The target is a bacterial RidA family protein: MAIEKQVVRYGPMEQFIPEGVRSGDLLTLSGQVSLDASGAVVGEDDIAAQVVQAYKNVKEVLSHFDATMDNIVDEMWLVTDISNVMASMGTVWPLRAEAYGVANPDVSQTLVQVGGLAMPGLMIEVKCIARV

The starting binder is a nanobody (VHH): QVQLQESGGGLVQAGGSLRLSCAASGSSLRTLANGWYRQAPGKQRELLASIFSDGVLRYADSVKDRFTISRDNAKNTVYLQINSLKPEDTAVYYCNSIDLDGDGYFLIYWGQGTQVTVSS

This is the structural model for those sequences.
């Protein structure tokens, strides 16, 4: 059986990858990073600003599918410096909760350090899976 | 570091044609793709055409029969031929370059844009 896909493409990497793909009730988002619409990094050396921008971008992808943060069931934080993130948790974890609109989102979570992200200055990538 | 400069825009009557140029200067390790975009007032920027390093071309459905992207590697210039222009094609046209640097990072360069105005 061929799998039907609803695909949304925009943003600075649209020439290469979609921002989101829906198949039935499964919606997967490409990893979101702290880039604005022109592809410029927002918040160099500022993990809190990057968390805010990454979730703004997650919300924008979701909106193209008439979905919200409540539809997310799994997220992964891919970070370049896990020690910095852990030291900043008092700031960034509440910003994450604010993005979800609840104090303790029911979302499975992975936090992992990676050797690098696709563009210089990126500190975090947020990969999400949603049910719609 | 790459600098991109668009040229070739201007005022044109409906049904007319323009050839837009995107000249690249500065040092570049490897260009993966070039693209042409446009942005009309109050609208989101729209990808129109891409040319990839392997020569593959891709077009938005809205322009595929009227626009042609090409590249002259000797002149370090990418072109967009825009034919059968309509008033709704009025926009600022931007080119970009997506490059790979020596550390394996993607770098995105944009030009400043060239205005295309199509009168009825």
């Amino acid at each position: 059986m061929a799998i039907e896909k609803q695909v949304v493409r925009y943003g600075p990497m649209e020439q290469f990858i979609p921002e989101g793909v829906r198949s039935g009730d499964l919606l997967t988002l490409s990893g979101q990073v702290s880039l604005d619409a022109s592809g410029a990094v927002v918040g160099e050396d500022d993990i809190a600003a990057q968390v805010v921008q990454a979730y703004k971008n997650v919300k924008e992808v979701l909106s193209h599918f008439d979905a919200t943060m409540d539809n997310i069931v799994d997220e992964m934080w891919l970070v370049t410096d896990i020690s910095n993130v852990m030291a900043s948790m008092g700031t960034v974890w509440p910003l994450r909760a604010e993005a979800y609109g609840v104090a303790n989102p029911d979302v499975s979570q992975t936090l992992v350090q990676v050797g690098g992200l696709a563009m210089p200055g990126l500190m975090i990538e947020v990969k999400c899976i949603a049910r719609v | 570091q790459v600098q991109l400069q668009e040229s070739g825009g201007g005022l044109v009557q409906a049904g007319g044609s323009l050839r837009l140029s995107c000249a690249a200067s500065g040092s570049s390790l490897r260009t993966l793709a070039n693209g042409w975009y446009r942005q009309a007032p109050g609208k989101q920027r729209e990808l129109l055409a891409s040319i990839f390093s392997d020569g593959v071309l891709r077009y938005a459905d809205s322009v595929k029969d009227r626009f042609t992207i090409s590249r002259d590697n000797a002149k370090n210039t990418v072109y967009l031929q825009i034919n059968s222009l309509k008033p709704e094609d009025t926009a600022v046209y931007y080119c970009n370059s997506i490059d790979l640097d020596g550390d394996g990072y993607f770098l995105i360069y944009w030009g400043q844009g060239t205005q295309v105005t199509v009168s009825s």

The site lies in the target's loops: Pro12, Met13, Glu14, Gln15 and Phe16; Ser38 and Gly39; and Leu117, Ala118, Met119 and Pro120. Residues are numbered sequentially along each chain, not by an antibody scheme. Every structure and binding outcome here is computed rather than measured. Each mutant is compared with the parent, the best design so far.

Q: What does Gly35Asp do in CDR1?

A: Predicted binding is weaker. Gly35 only grazes target Gln15, and the mutant has no reliable pose, so its contacts are unknown. There may be little room for a side chain here.

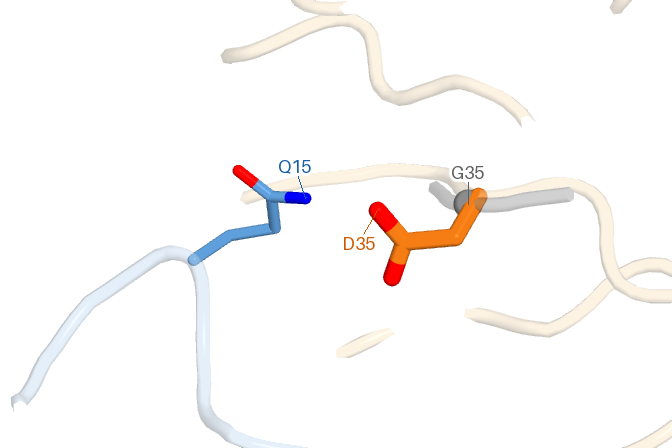
Gly35Asp beside target Gln15, with the old residue in gray, the new in orange and the target in blue. Throughout, dashed lines are the polar contacts of just the one model drawn; the text follows the consensus of the predictions, so the two can differ.

Q: How does Ala33Ile + Asn34Thr + Leu107Ile fare, spanning CDR1 and CDR3?

A: The calculation disfavors it. In the parent, Ala33 brushes target Gln15 and Phe16, Asn34 brushes Gln15, and Leu107 rests on target Pro120. The mutant cannot be placed with confidence, and no single change can be blamed.

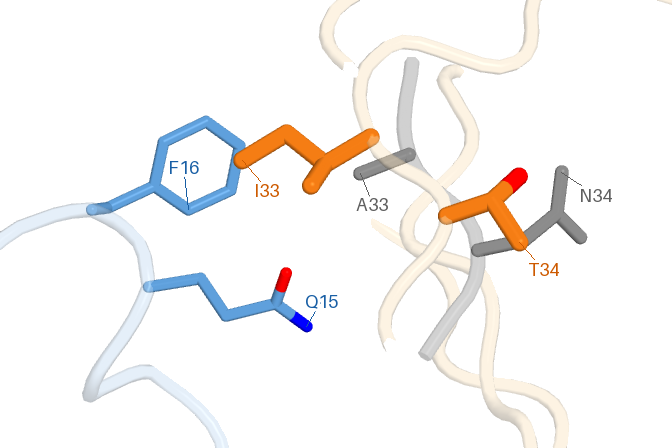
Ala33Ile and Asn34Thr with target Gln15 and Phe16.

Q: What about Ser50Asp + Ile98Leu, in CDR2 and CDR3?

A: Predicted affinity falls. The parent's Ser50 hydrogen-bonds to target Gln15, and its Ile98 lies against target Phe16. Added charge or altered branching could disturb these contacts, but the mutant's pose is too uncertain to tell.

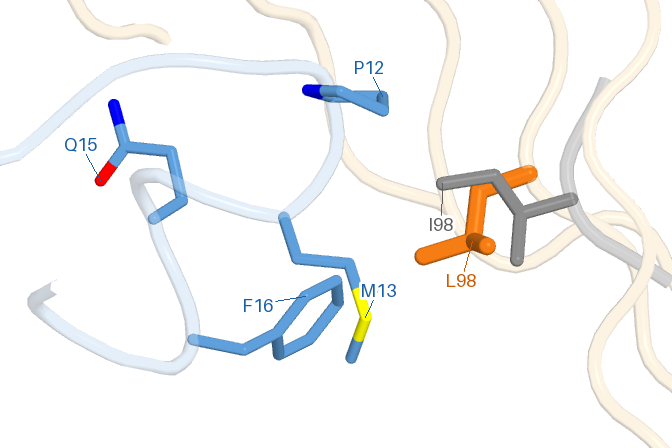
Ile98Leu with target Pro12, Met13, Gln15 and Phe16.

Q: What follows from Asn96Lys in CDR3?

A: Predicted binding is much stronger, and this mutant becomes the parent. Asn96 hydrogen-bonds to target Gln15, whereas the longer lysine reaches the backbone of target Pro12, whose carbonyl suits an amine donor. The binder's Asn34 also gains a backbone hydrogen bond to Gln15, while its Tyr37 switches its hydrogen bond from Gln15 to target Glu14. The benefit may come from this whole rearranged network.

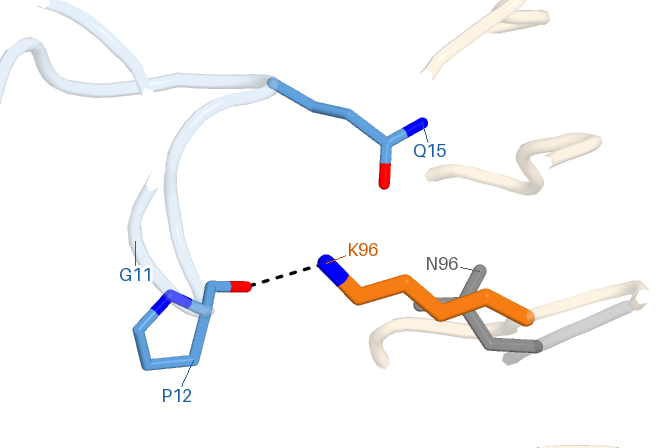
Asn96Lys with target Gly11, Pro12 and Gln15.

Q: How does Asn34Tyr + Arg58Lys + Leu107Tyr compare, with a change in each CDR?

A: Predicted binding is improved, and all three are carried forward. Tyr34 keeps the backbone bond to target Gln15 and Tyr107 stays on target Pro120, although binder Phe106 leaves target Met13. Arg58 sits near the similarly charged target Arg9, while Lys58 makes no lasting contact. Reduced repulsion is plausible, but no change is tested alone.

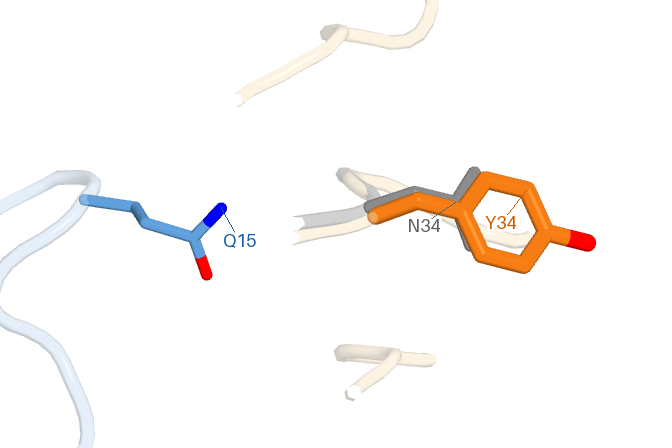
Asn34Tyr with target Gln15.

Q: What is the effect of Lys96Asn + Phe106Tyr in CDR3?

A: Predicted affinity falls sharply. Asn96 loses the bond to target Pro12 and only skims Gln15, and binder Tyr37 loses its bond to target Glu14. Tyr106 retains the backbone pairing with target Ala118 but not the packing. The earlier single change at position 96 suggests that losing lysine matters, though Tyr106 may contribute.

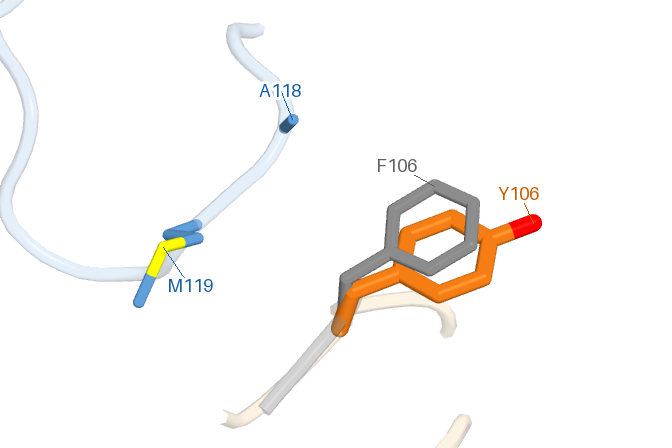
Phe106Tyr with target Ala118 and Met119.

Q: And Phe106Leu on its own?

A: It is expected to enhance affinity and joins the parent. The backbone-to-backbone hydrogen bond with target Ala118 persists, while the packing against that residue goes. An aromatic ring seems unnecessary, but the contacts do not explain the gain.

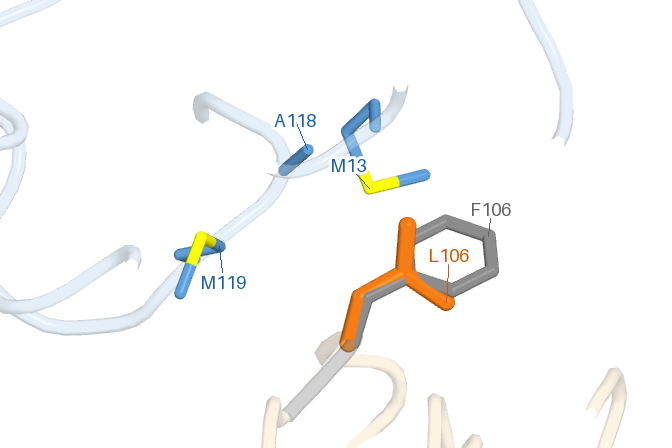
Phe106Leu with target Met13, Ala118 and Met119.

Q: What does Leu57Thr do in CDR2?

A: Predicted binding is essentially unchanged, so the parent keeps Leu57. Neither residue touches the target consistently, which probably explains the indifference.

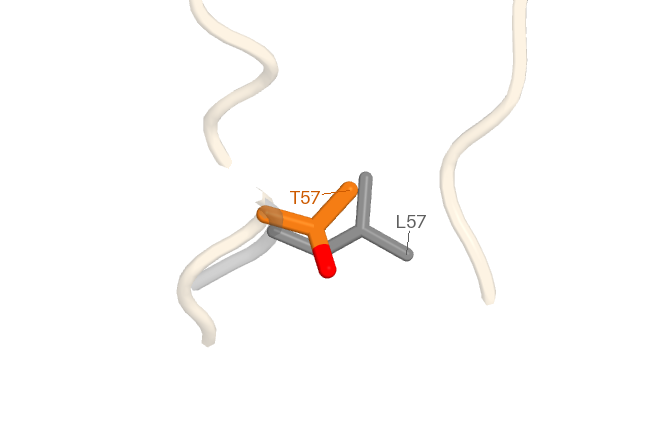
Leu57Thr, with no target residue near enough to draw.

Q: How does Phe52Tyr + Leu100Ile fare, in CDR2 and CDR3?

A: Predicted affinity rises, and both changes are kept. Tyr52 preserves the ring's contact with target Gln15 and Phe16 and adds a hydrogen bond to the Gln15 backbone, while binder Ser50 stops packing against Gln15. Position 100 has no stable contact either way. The new hydroxyl is therefore the likelier cause, although the pair is not separated.

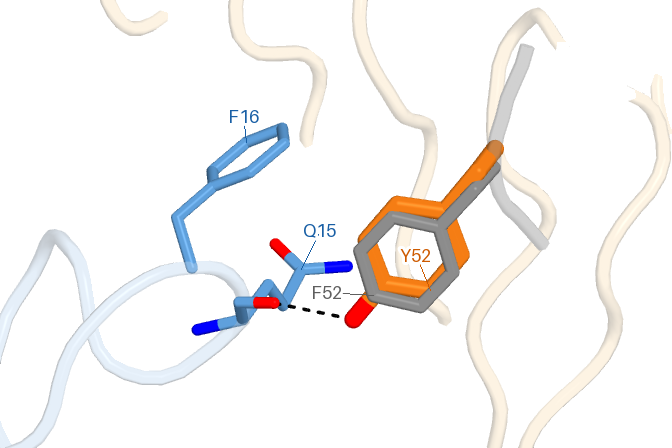
Phe52Tyr with target Gln15 and Phe16.

Q: What happens with Gly35Gln in CDR1?

A: Predicted binding is much weaker. Glutamine only grazes target Pro12 and Gln15, while binder Tyr34 and Ser50 lose their bonds to Gln15 and Tyr37 loses its bond to target Glu14. New contacts from binder Tyr52 to Gln15 and Leu106 to target Met119 do not compensate. As with aspartate, added bulk may crowd this polar network.

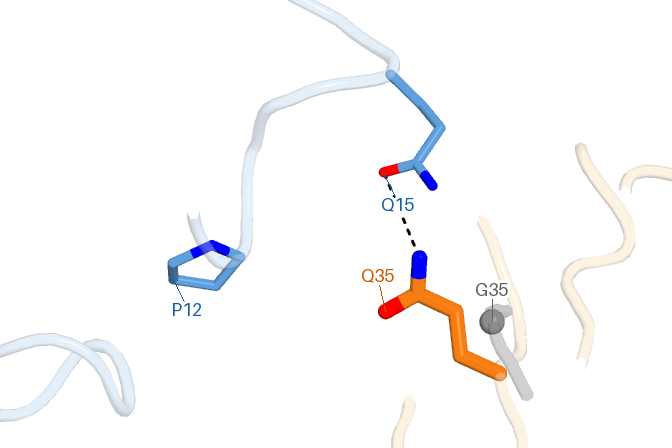
Gly35Gln with target Pro12 and Gln15.

Q: How does Ile98Glu in CDR3 compare?

A: It is expected to reduce affinity. Glutamate still lies against target Phe16, and binder Leu106 gains contact with target Met119, but binder Tyr37 loses its bond to target Glu14. A carboxylate probably suits the nonpolar ring less well than isoleucine does.

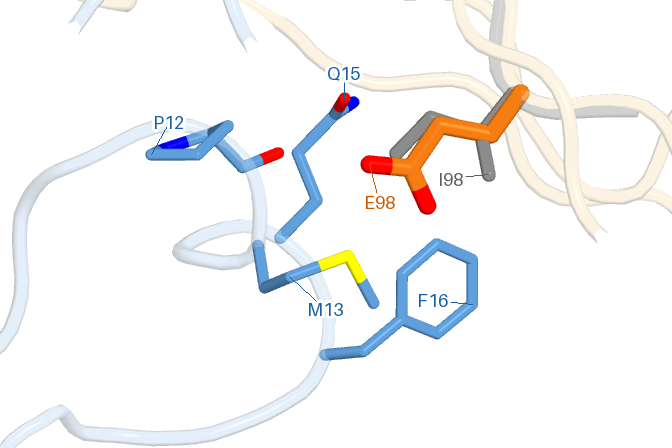
Ile98Glu with target Pro12, Met13, Gln15 and Phe16.

Q: What about Tyr52Gln in CDR2?

A: The calculation strongly disfavors it. Gln52 still meets target Phe16 but loses both the packing against target Gln15 and the bond to its backbone. A flexible polar side chain apparently cannot replace a hydroxyl held on a broad ring.

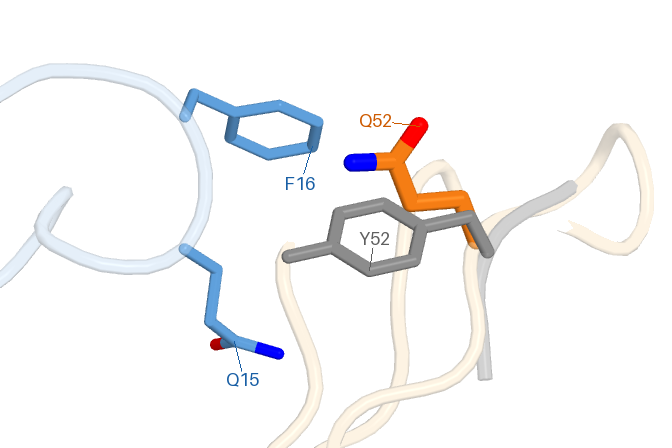
Tyr52Gln with target Gln15 and Phe16.

Q: What does Lys96Tyr + Tyr107Met do in CDR3?

A: Predicted binding is greatly reduced. In this parent, Lys96 bonds to both the target's Pro12 backbone and Gln15, whereas Tyr96 merely brushes Pro12. Binder Tyr34 and Tyr37 lose their hydrogen bonds and Ala33 leaves target Phe16, though Trp110 gains packing against target Ser38. Met107 stays on target Pro120, so suspicion falls on position 96, without proof.

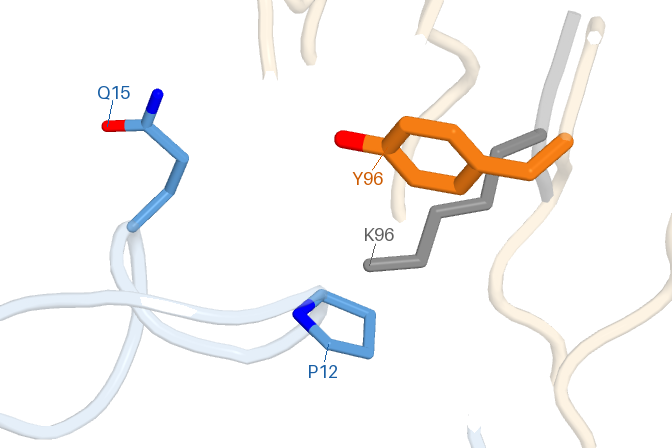
Lys96Tyr with target Pro12 and Gln15.

Q: How does Tyr52Leu + Leu106Tyr + Ile108Leu fare, across CDR2 and CDR3?

A: Predicted affinity falls steeply. Leu52 keeps target Phe16 but gives up Gln15, and binder Tyr34 and Ser50 lose their bonds to Gln15, even as Ala33, Tyr37 and Ile98 gain contact with it. Tyr106 adds packing against target Ala118, and Leu108 reaches target Gly39 as well as Pro12 and Met119. The extra contacts seem not to offset the losses, though the three effects cannot be separated.

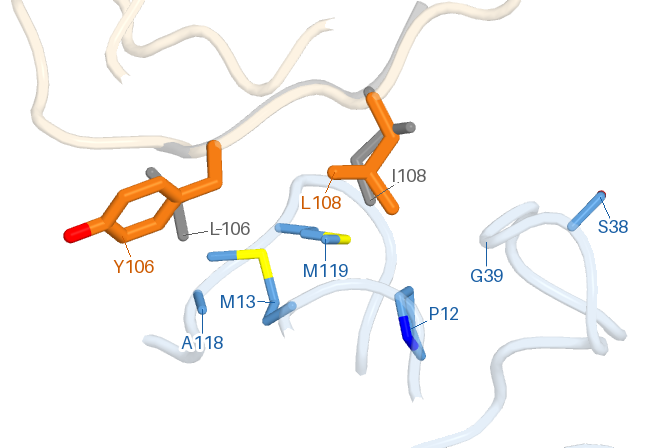
Leu106Tyr and Ile108Leu with target Pro12, Met13, Ser38, Gly39, Ala118 and Met119.

Q: What is the effect of Ala33Val in CDR1?

A: Predicted binding is about the same, and Ala33 stays. Valine keeps the contact with target Phe16 and adds Gln15, so a little more bulk appears tolerated without being useful.

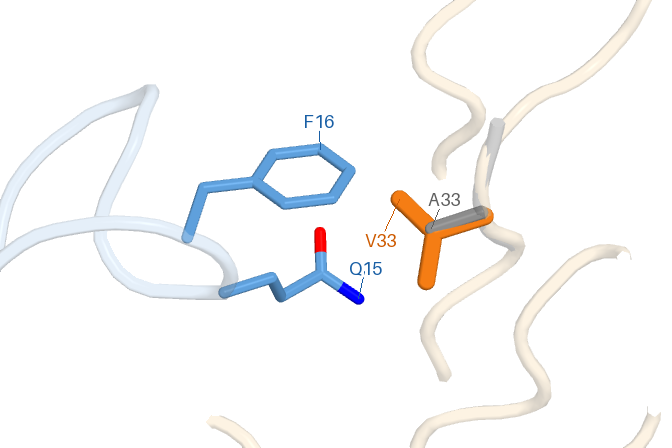
Ala33Val with target Gln15 and Phe16.

The best design carries Asn34Tyr + Phe52Tyr + Arg58Lys + Asn96Lys + Leu100Ile + Phe106Leu + Leu107Tyr. Its interface is confidently modelled, and its predicted binding is far stronger than the starting nanobody's.

Its sequence is: QVQLQESGGGLVQAGGSLRLSCAASGSSLRTLAYGWYRQAPGKQRELLASIYSDGVLKYADSVKDRFTISRDNAKNTVYLQINSLKPEDTAVYYCKSIDIDGDGYLYIYWGQGTQVTVSS

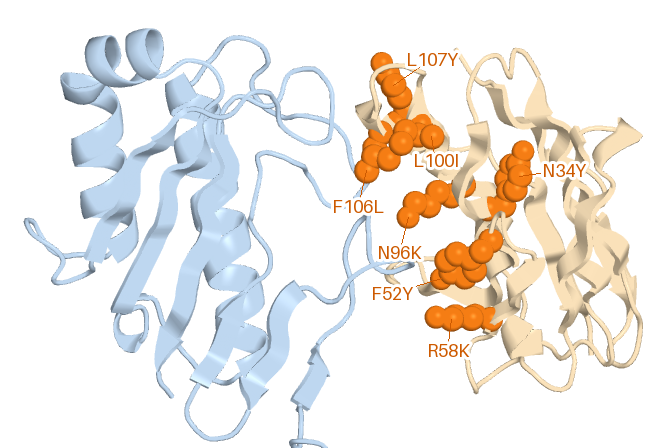
The final complex, with the target in pale blue, the binder in pale orange and side chains that differ from the start as orange spheres.

The predictions favor a binder that surrounds the target's Pro12 to Phe16 loop with well-placed hydrogen bonds. The clearest preferences are lysine at binder position 96, reaching Pro12 and Gln15, and tyrosine at 52, covering Gln15 and Phe16 while bonding to the Gln15 backbone. The binder's Ser50, Tyr37 and position 34 backbone complete this network, and its nonpolar Leu32, Ala33 and Ile98 meet Phe16.

Along the target's Ala118 to Pro120 stretch, the favored binder pairs its backbone with Ala118 at position 106, where leucine is preferred to phenylalanine. Its Tyr105, Tyr107 and Ile108 cover Met119 and Pro120, and Trp110 bonds to the backbone of target Ser38. The predictions argue against replacing Gly35 with aspartate or glutamine, putting a negative charge at 98, or giving up Lys96 or Tyr52. Added packing does not appear to repay the loss of hydrogen bonds around target Glu14 and Gln15.